Researcher: The target is small ribosomal subunit protein uS15c, with this sequence: MVKNSVISVIFQKEKKGSVEFQVFNFTNKIRRLTSHLELHKKDYLSQRGLKKILGKRQRLLAYLAKKNRVRYKELINQLDIRETKTR

The starting design is a 65-residue minibinder: PSYYLMKVRTIRDVDEISDFLGENMERFSLGEISAMRRILRERVREEGTDPADLALDIFENFAYQ

In silico complex, binder last:
Amino acid sequence: MVKNSVISVIFQKEKKGSVEFQVFNFTNKIRRLTSHLELHKKDYLSQRGLKKILGKRQRLLAYLAKKNRVRYKELINQLDIRETKTR
Amino acid sequence: PSYYLMKVRTIRDVDEISDFLGENMERFSLGEISAMRRILRERVREEGTDPADLALDIFENFAYQ
């Protein structure tokens, strides 16, 4: 059971089942895998897993952006997620 | 069939199924988790829609860290 820092405390007021909380969980996994791959650059299985999780998070973010832009903008700001989409 | 399995089979809204899973995941048996994964994979195959794909992704996020 992973206890994240201040971000985890902030998201305790969100329902654990909320879409926002799911994006938070994917982001945590992405950051952990990214740090792991800095130390284990030839771990190709983990690289593939990271690509899959990035895709899952992006799909969920796209859903949120379409359904409620305010929730989307607040979420990406709170989690420090860089938008890569251009116009 | 368990109440939980019926809910996974019937809920179509992404926010709703995410809430349902988050509220109840700790109560699912191992057998129920296996059956839910099978149900969601079947929905993805049959429906071919983003909500079904998102539901499966969310479920796996809860079930497999």
């Amino acid at each position: 059971m992973v206890k994240n820092s201040v971000i985890s405390v902030i998201f305790q007021k969100e329902k654990k089942g909320s879409v926002e909380f799911q994006v938070f969980n994917f982001t945590n996994k992405i950051r952990r895998l990214t740090s792991h791959l800095e130390l284990h650059k030839k771990d190709y299985l983990s690289q593939r897993g990271l690509k899959k999780i990035l895709g899952k998070r992006q799909r969920l973010l796209a859903y949120l952006a379409k359904k409620n832009r305010v929730r989307y903008k607040e979420l990406i700001n709170q989690l420090d997620i860089r938008e890569t989409k251009t116009r | 069939p368990s109440y939980y399995l019926m809910k996974v089979r019937t809920i179509r809204d992404v926010d709703e199924i995410s809430d349902f899973l988050g509220e109840n995941m700790e109560r699912f048996s191992l057998g129920e988790i296996s059956a839910m994964r099978r149900i969601l994979r079947e929905r993805v195959r049959e429906e071919g829609t983003d909500p079904a794909d998102l539901a499966l992704d969310i479920f796996e996020n809860f079930a497999y860290q």

How does it sit on the target?

Modeller: All structures and binding outcomes here are computed, not measured. The binder's fourth helix lies against the target's helices, with Leu54 on the target's Arg59, Leu60 and Tyr63, and with Ile58, Asn61 and Phe62 around the target's Gln22. Its second helix reaches the target's Tyr63, Lys67 and Arg71, and also hydrogen-bonds to a target loop at Gly17. Each variant is built on the running best and compared with it, beginning with this design.

Researcher: In the binder's fourth helix, Asn61 hydrogen-bonds to the target's Gln22 and Lys29 and rests against Phe26. What does Asn61Tyr do?

Modeller: The variant is predicted to bind more weakly. It has no reliable placement on the target, so its contacts are unknown, but the ring may be too large for this spot.

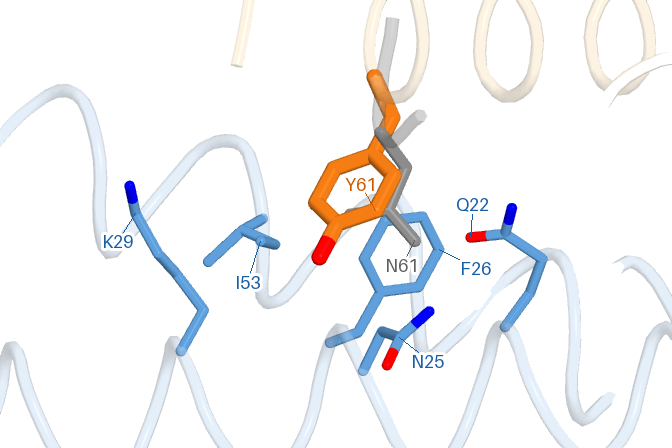
Asn61Tyr near the target's Gln22, Phe26 and Lys29, with the old side chain gray, the new one orange and target residues blue. In every panel, a dashed line is a polar contact in that particular model; the description keeps to bonds found in a majority of the models.

Researcher: Asp15, in the second helix, forms salt bridges with the target's Lys67 and Arg71 and a hydrogen bond to Tyr63. How does Asp15Tyr fare?

Modeller: Weaker binding is predicted, and the arrangement of the complex is uncertain. Removing a negative charge beside basic target residues is a plausible cause.

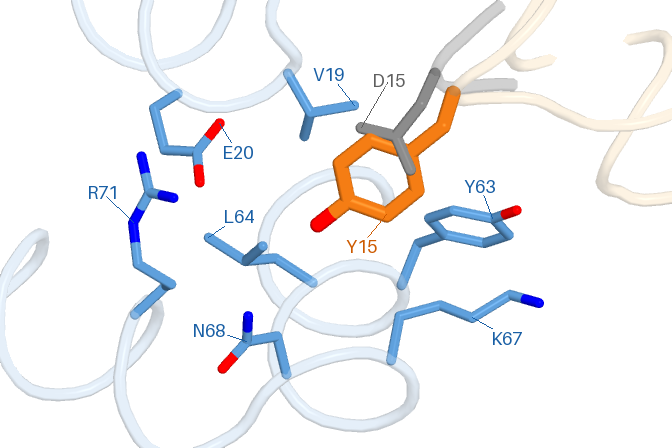
Asp15Tyr with the target's Tyr63, Lys67 and Arg71.

Researcher: Asp57, in the fourth helix, lies against the target's Lys56 and pairs with Arg59. What about Asp57Gly?

Modeller: It is expected to bind more weakly, with no dependable binding mode. Glycine cannot make the salt bridge, and its flexibility may also loosen the helix.

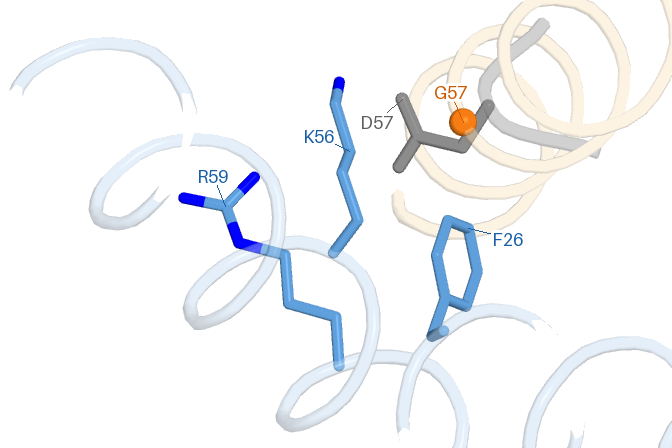
Asp57Gly beside the target's Lys56 and Arg59.

Researcher: Asn61Leu replaces the amide that bonds to the target's Gln22 and Lys29 with a hydrocarbon. What follows?

Modeller: Predicted binding weakens, and the binder's position is unresolved. Leucine is somewhat bulkier than asparagine and may fit poorly among these polar neighbours.

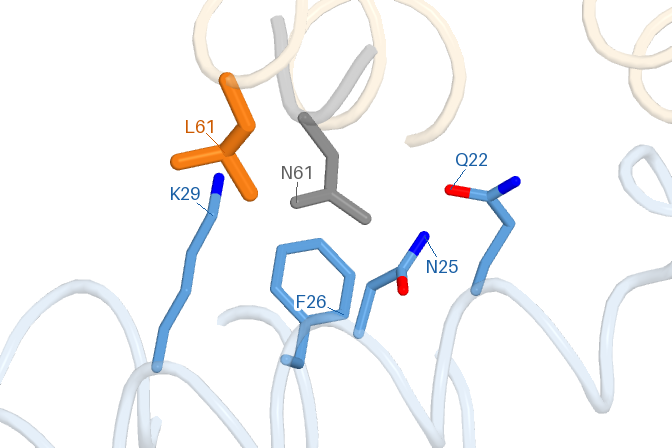
Asn61Leu laid onto the earlier design's pose, near the target's Gln22, Phe26 and Lys29.

Researcher: Suppose Asp15Asn and Asn61His come together, altering the partner of the target's Lys67 and Arg71 and that of its Gln22 and Lys29.

Modeller: The pair is predicted to bind more weakly and gives no trustworthy contacts. The lost charge or the added ring could be responsible, but their effects cannot be separated.

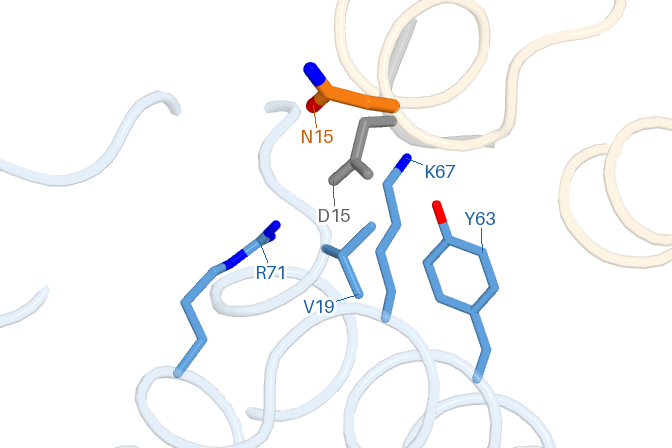
Asp15Asn laid onto the earlier design's pose, with the target's Tyr63, Lys67 and Arg71.

Researcher: Val14, in the second helix, touches the target's Tyr63, while Phe62, in the fourth, touches the target's Gln22. What do Val14Ile and Phe62Tyr do together?

Modeller: They weaken the computed binding, leaving no well-defined complex. Each adds only a little bulk, so space may be limited at one site or both.

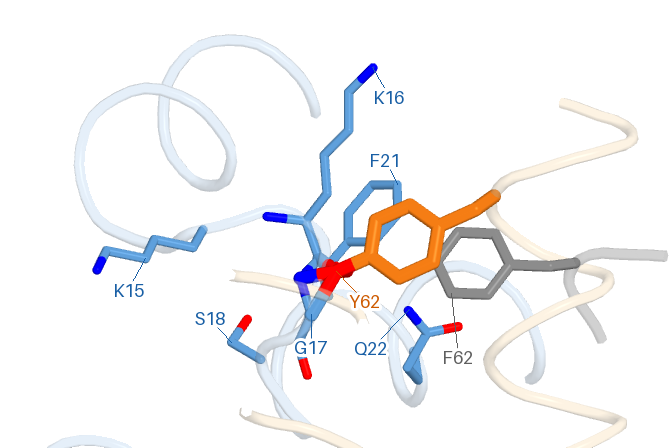
Phe62Tyr near the target's Lys16, Gly17 and Gln22.

Researcher: The binder's Leu54 nestles against the target's Arg59, Leu60 and Tyr63. How does Leu54Glu compare?

Modeller: It is predicted to bind more weakly, so the starting design remains the running best. No clear placement emerges. Despite the nearby arginine, this patch probably offers mostly nonpolar surface, where burying a charge is costly.

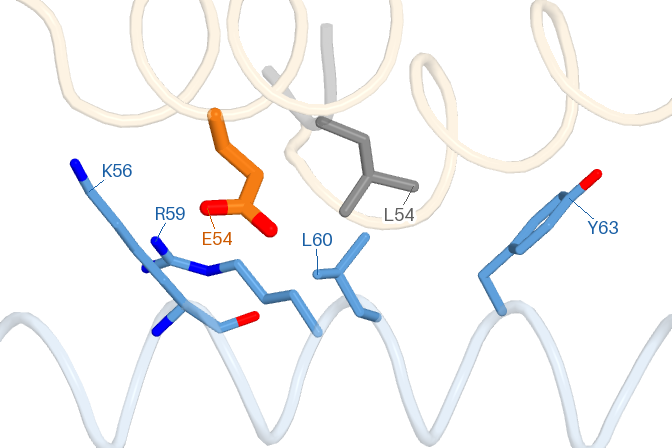
Leu54Glu with the target's Arg59, Leu60 and Tyr63.

Researcher: Asp19, in the binder's second helix, makes a backbone-to-backbone hydrogen bond with the target's Gly17. What happens with Asp19Arg?

Modeller: This variant is predicted to bind much more tightly and becomes the running best. Arginine keeps the same backbone bond and adds no steady side-chain contact, so the contacts do not explain the gain.

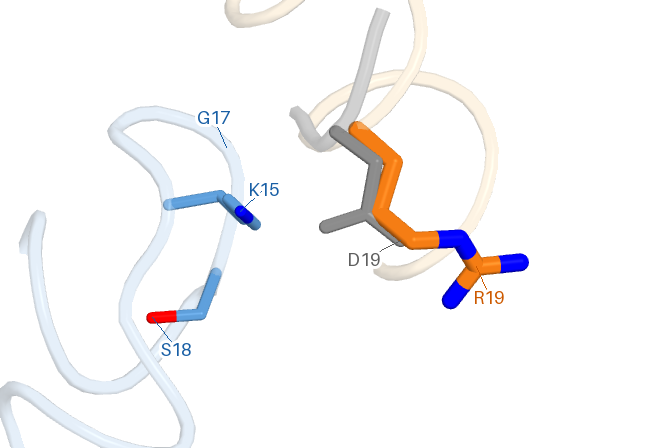
Asp19Arg beside the target's Lys15, Gly17 and Ser18.

Researcher: The binder's Asp15 now sits near the target's Glu20, a like charge, while still pairing with Lys67 and Arg71. Its Asn61 still meets the target's Gln22, Phe26 and Lys29. What about Asp15Gln with Asn61Trp?

Modeller: Much weaker binding is predicted, without a credible docked structure. This again combines a lost negative charge with a bulky ring, and either could account for it.

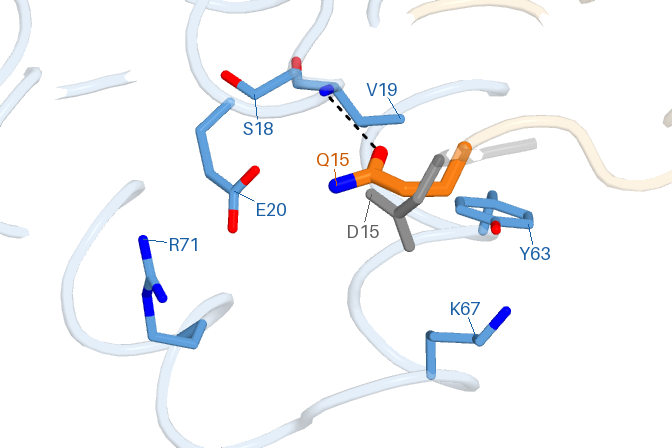
Asp15Gln among the target's Glu20, Tyr63, Lys67 and Arg71.

Researcher: Asp13, in a binder loop, forms a salt bridge with the target's Lys67. What does Asp13Val do?

Modeller: The variant is expected to bind far more weakly, and its contacts cannot be assigned. Valine removes a negative charge near a basic patch, and its branched shape may also suit the loop poorly.

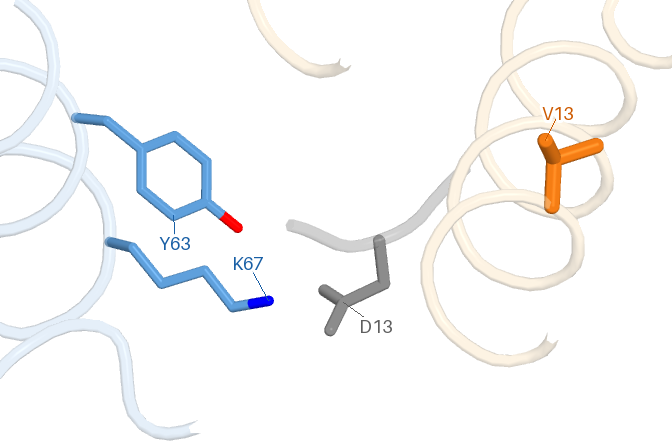
Asp13Val laid onto the earlier design's pose, near the target's Tyr63 and Lys67.

Researcher: Asp53, in the fourth helix, only grazes the target's Arg59. And Asp53Gln?

Modeller: It is predicted to bind more tightly, so Gln53 joins Arg19 in the running best. Glutamine lies against the target's Arg59, probably because its longer side chain reaches surface that aspartate could hardly touch.

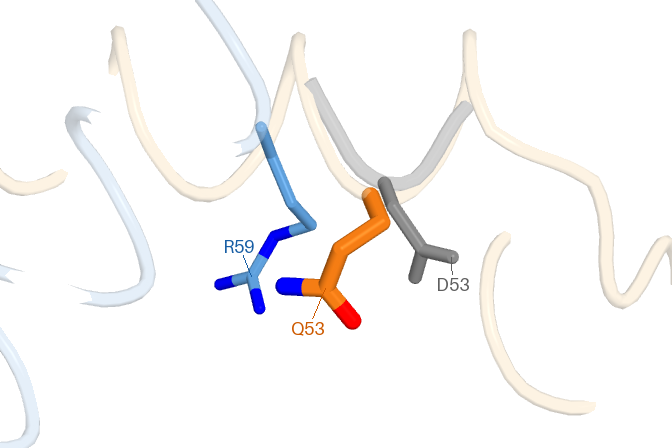
Asp53Gln beside the target's Arg59.

Researcher: Leu54Lys changes the leucine that sits on the target's Arg59, Leu60 and Tyr63. How does that fare?

Modeller: Modelled binding is much weaker, with no settled position for the binder. Charges of both signs have now fared poorly here, which suggests that the patch needs a hydrophobic partner.

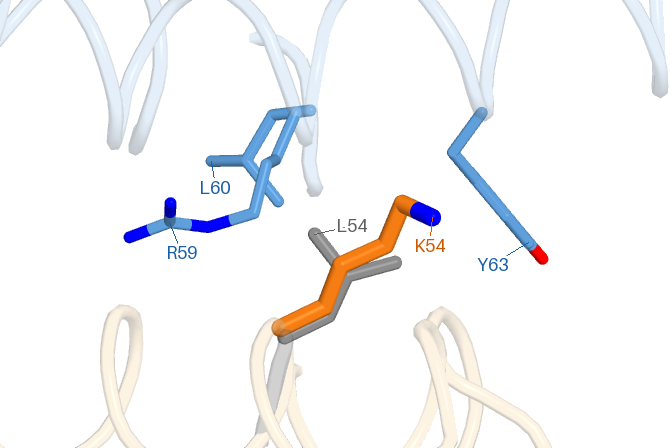
Leu54Lys with the target's Arg59, Leu60 and Tyr63.

Researcher: The binder's Ser18, in the second helix, hydrogen-bonds to the backbone of the target's Gly17. What comes of Ser18Leu?

Modeller: It is predicted to bind much more weakly. Leucine merely brushes the target's Gly17 and Val19. The binder also loses Arg19's backbone bond to the target's Gly17, and the salt bridges from Asp13 and Asp15 to the target's Lys67 and Arg71, respectively. A larger side chain with no hydroxyl probably displaces this whole stretch.

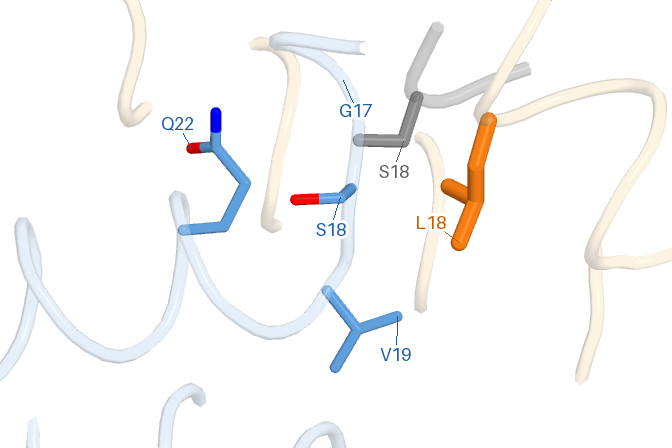
Ser18Leu near the target's Gly17, Val19 and Gln22.

Researcher: Take Asp13Leu with Ile58Val. The aspartate pairs with the target's Lys67, and the isoleucine, in the fourth helix, leans on the target's Gln22.

Modeller: Together they give far weaker predicted binding and no reliable complex. The result resembles Asp13Val, although shortening the isoleucine may also cost some packing.

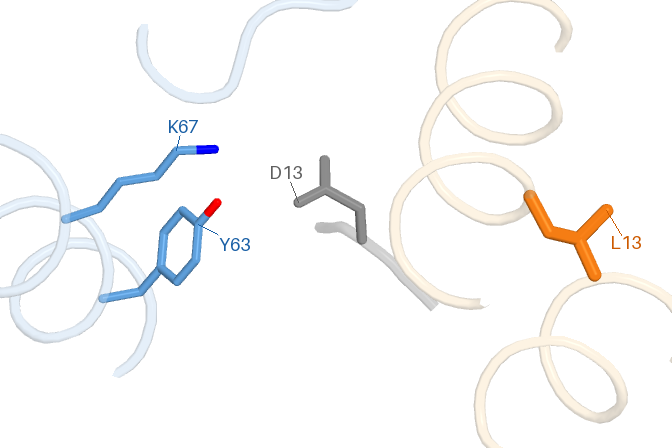
Asp13Leu laid onto the earlier design's pose, with the target's Tyr63 and Lys67.

Researcher: What about Ser18Glu with Phe62Gln, changing the serine bonded to the target's Gly17 and the ring against its Gln22?

Modeller: This variant is expected to bind much more weakly, and how it would sit is unclear. Glutamate may be too long to fit beside the target loop, and glutamine gives up hydrophobic surface, but neither mutation is seen alone.

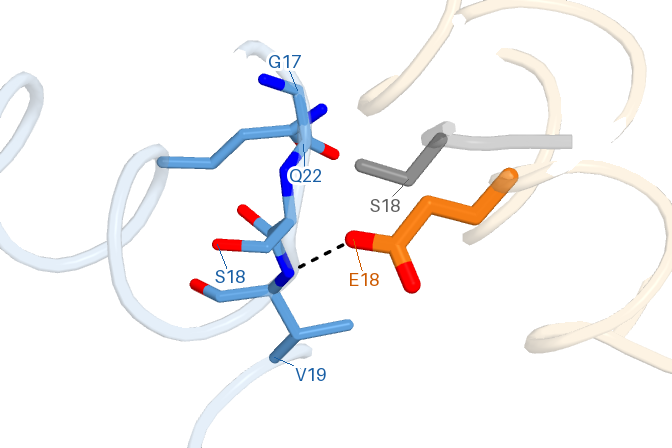
Ser18Glu beside the target's Gly17, Val19 and Gln22.

Researcher: The binder's Asp15 bonds to the target's Tyr63, Lys67 and Arg71, whereas its Asp50, in the fourth helix, has no lasting target contact. What do Asp15Glu and Asp50Glu do?

Modeller: Tighter binding is predicted, and both enter the running best. Glu15 keeps the salt bridges to the target's Lys67 and Arg71 and lies against its Val19, Tyr63 and Lys67. Glu50 just reaches the target's Tyr63 and Lys66. Extra length with the same charge may help at either position. The binder's Asp13 loses its bridge to the target's Lys67, so that particular bridge appears dispensable here.

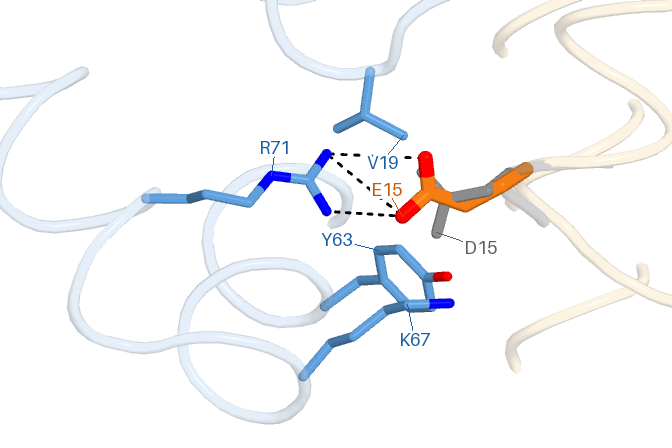
Asp15Glu among the target's Val19, Tyr63, Lys67 and Arg71.

Researcher: Glu50Trp replaces that light contact with the target's Tyr63 and Lys66, and Tyr64Trp changes a binder loop residue with no steady partner. How does the combination compare?

Modeller: It is predicted to bind more weakly and is not carried forward. Trp50 rests on the target's Arg59, while Trp64 stays unengaged. The binder's Ile58 gains contact with the target's Leu60, and its Asn61 gains backbone-mediated hydrogen bonds with the target's Gln22 and Lys29. These additions do not explain the decline, though losing an acid near the target's Lys66 might contribute.

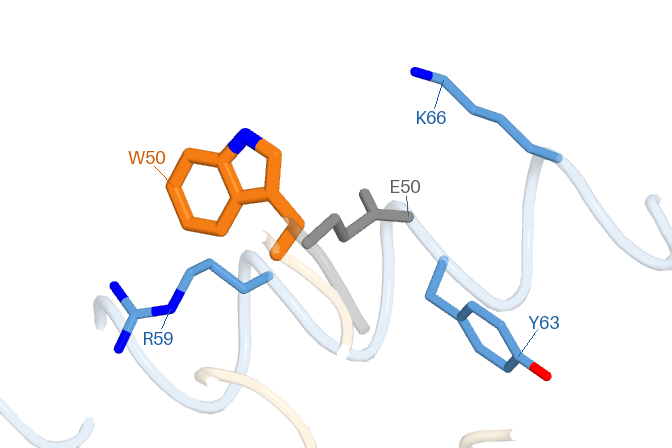
Glu50Trp near the target's Arg59, Tyr63 and Lys66.

Researcher: Consider Glu15Val with Phe62Tyr. The glutamate bridges to the target's Lys67 and Arg71, and the phenylalanine now touches the target's Lys16 and Gln22.

Modeller: Computed binding is far weaker, with no convincing placement. Every variant that removes the charge at binder position 15 has lost ground, but Phe62Tyr also appeared in an earlier weaker pair and may share the blame.

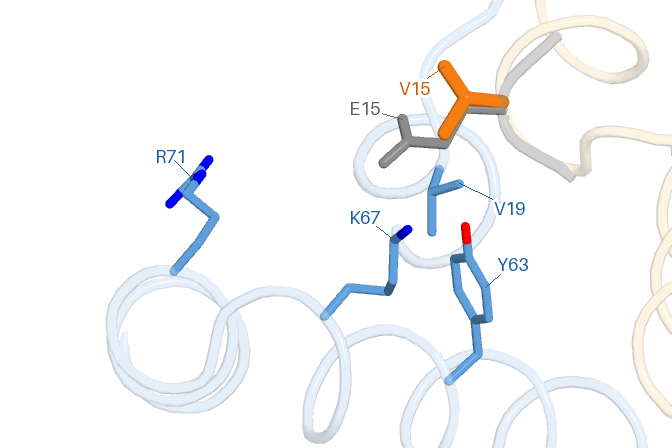
Glu15Val with the target's Val19, Tyr63, Lys67 and Arg71.

Researcher: And Asn61Gly with Phe62Ile? The asparagine bonds to the target's Gln22 and Lys29 and touches Phe26, while the phenylalanine lies on the target's Lys16 and Gln22.

Modeller: The pair is predicted to bind more tightly and becomes the running best. The backbone of Gly61 hydrogen-bonds to the target's Asn25, and Ile62 sits against the target's Gln22. Elsewhere in the binder, Asp57 gains a salt bridge to the target's Lys56, and Ile58 meets the target's Leu60. Glu15 gains a hydrogen bond to the target's Tyr63 but loses its bridge to Arg71. Smaller side chains may let the helix settle closer, which would fit the losses with larger residues at position 61, though neither mutation can be credited alone.

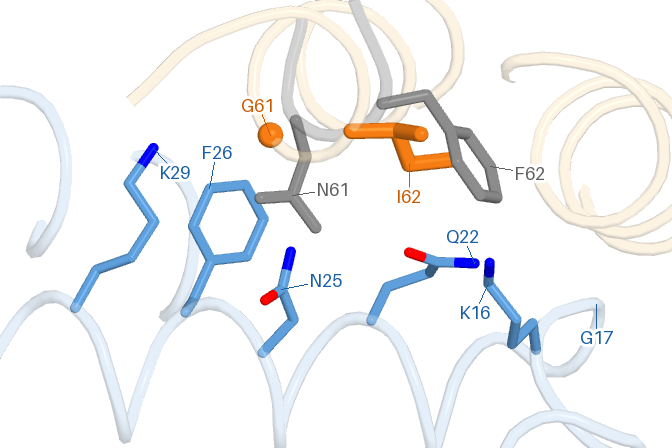
Asn61Gly and Phe62Ile near the target's Gln22, Asn25, Phe26 and Lys29.

Researcher: Which design is best overall?

Modeller: The one carrying Asp15Glu, Asp19Arg, Asp50Glu, Asp53Gln, Asn61Gly and Phe62Ile. It is predicted to bind much more tightly than the start, and its interface is modelled with confidence. Its sequence is: PSYYLMKVRTIRDVEEISRFLGENMERFSLGEISAMRRILRERVREEGTEPAQLALDIFEGIAYQ

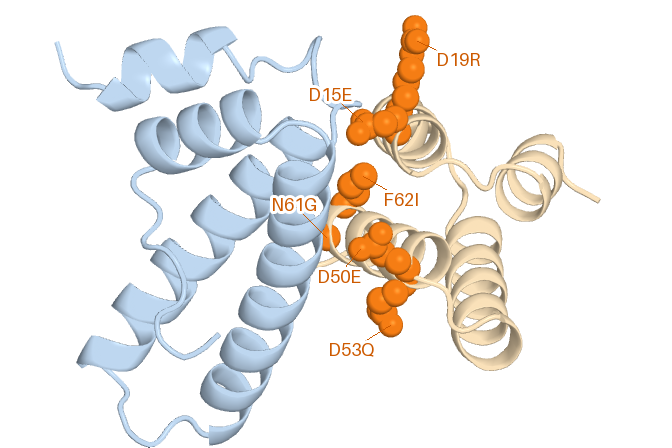
The whole final complex, with the target pale blue, the binder pale orange and side chains that differ from the start as orange spheres.

Researcher: What does this target want from a binder?

Modeller: The predictions favor a hydrophobic centre with acidic residues around it. At the centre, the binder's Leu54 covers the target's Arg59, Leu60 and Tyr63, supported by the binder's Val14, Gln53 and Ile58. Around it, the binder's Glu50 pairs with the target's Lys66, its Asp57 with Lys56 and Arg59, and its Glu60 with Lys56. An acid is also favored at binder position 15, although in the final complex it engages the target's Tyr63 rather than forming salt bridges, and lies near the like-charged Glu20.

Beside the target's Gly17, the predictions favor a small hydrogen-bonding serine at binder position 18 and, for reasons the contacts leave open, arginine at 19. Near the target's Gln22 and Asn25, they favor glycine and isoleucine together at binder positions 61 and 62.

In the binder, they argue against a charge at 54, a neutral residue at 15, glycine at 57, hydrophobic replacements for Asp13, and larger side chains at 18 or 61.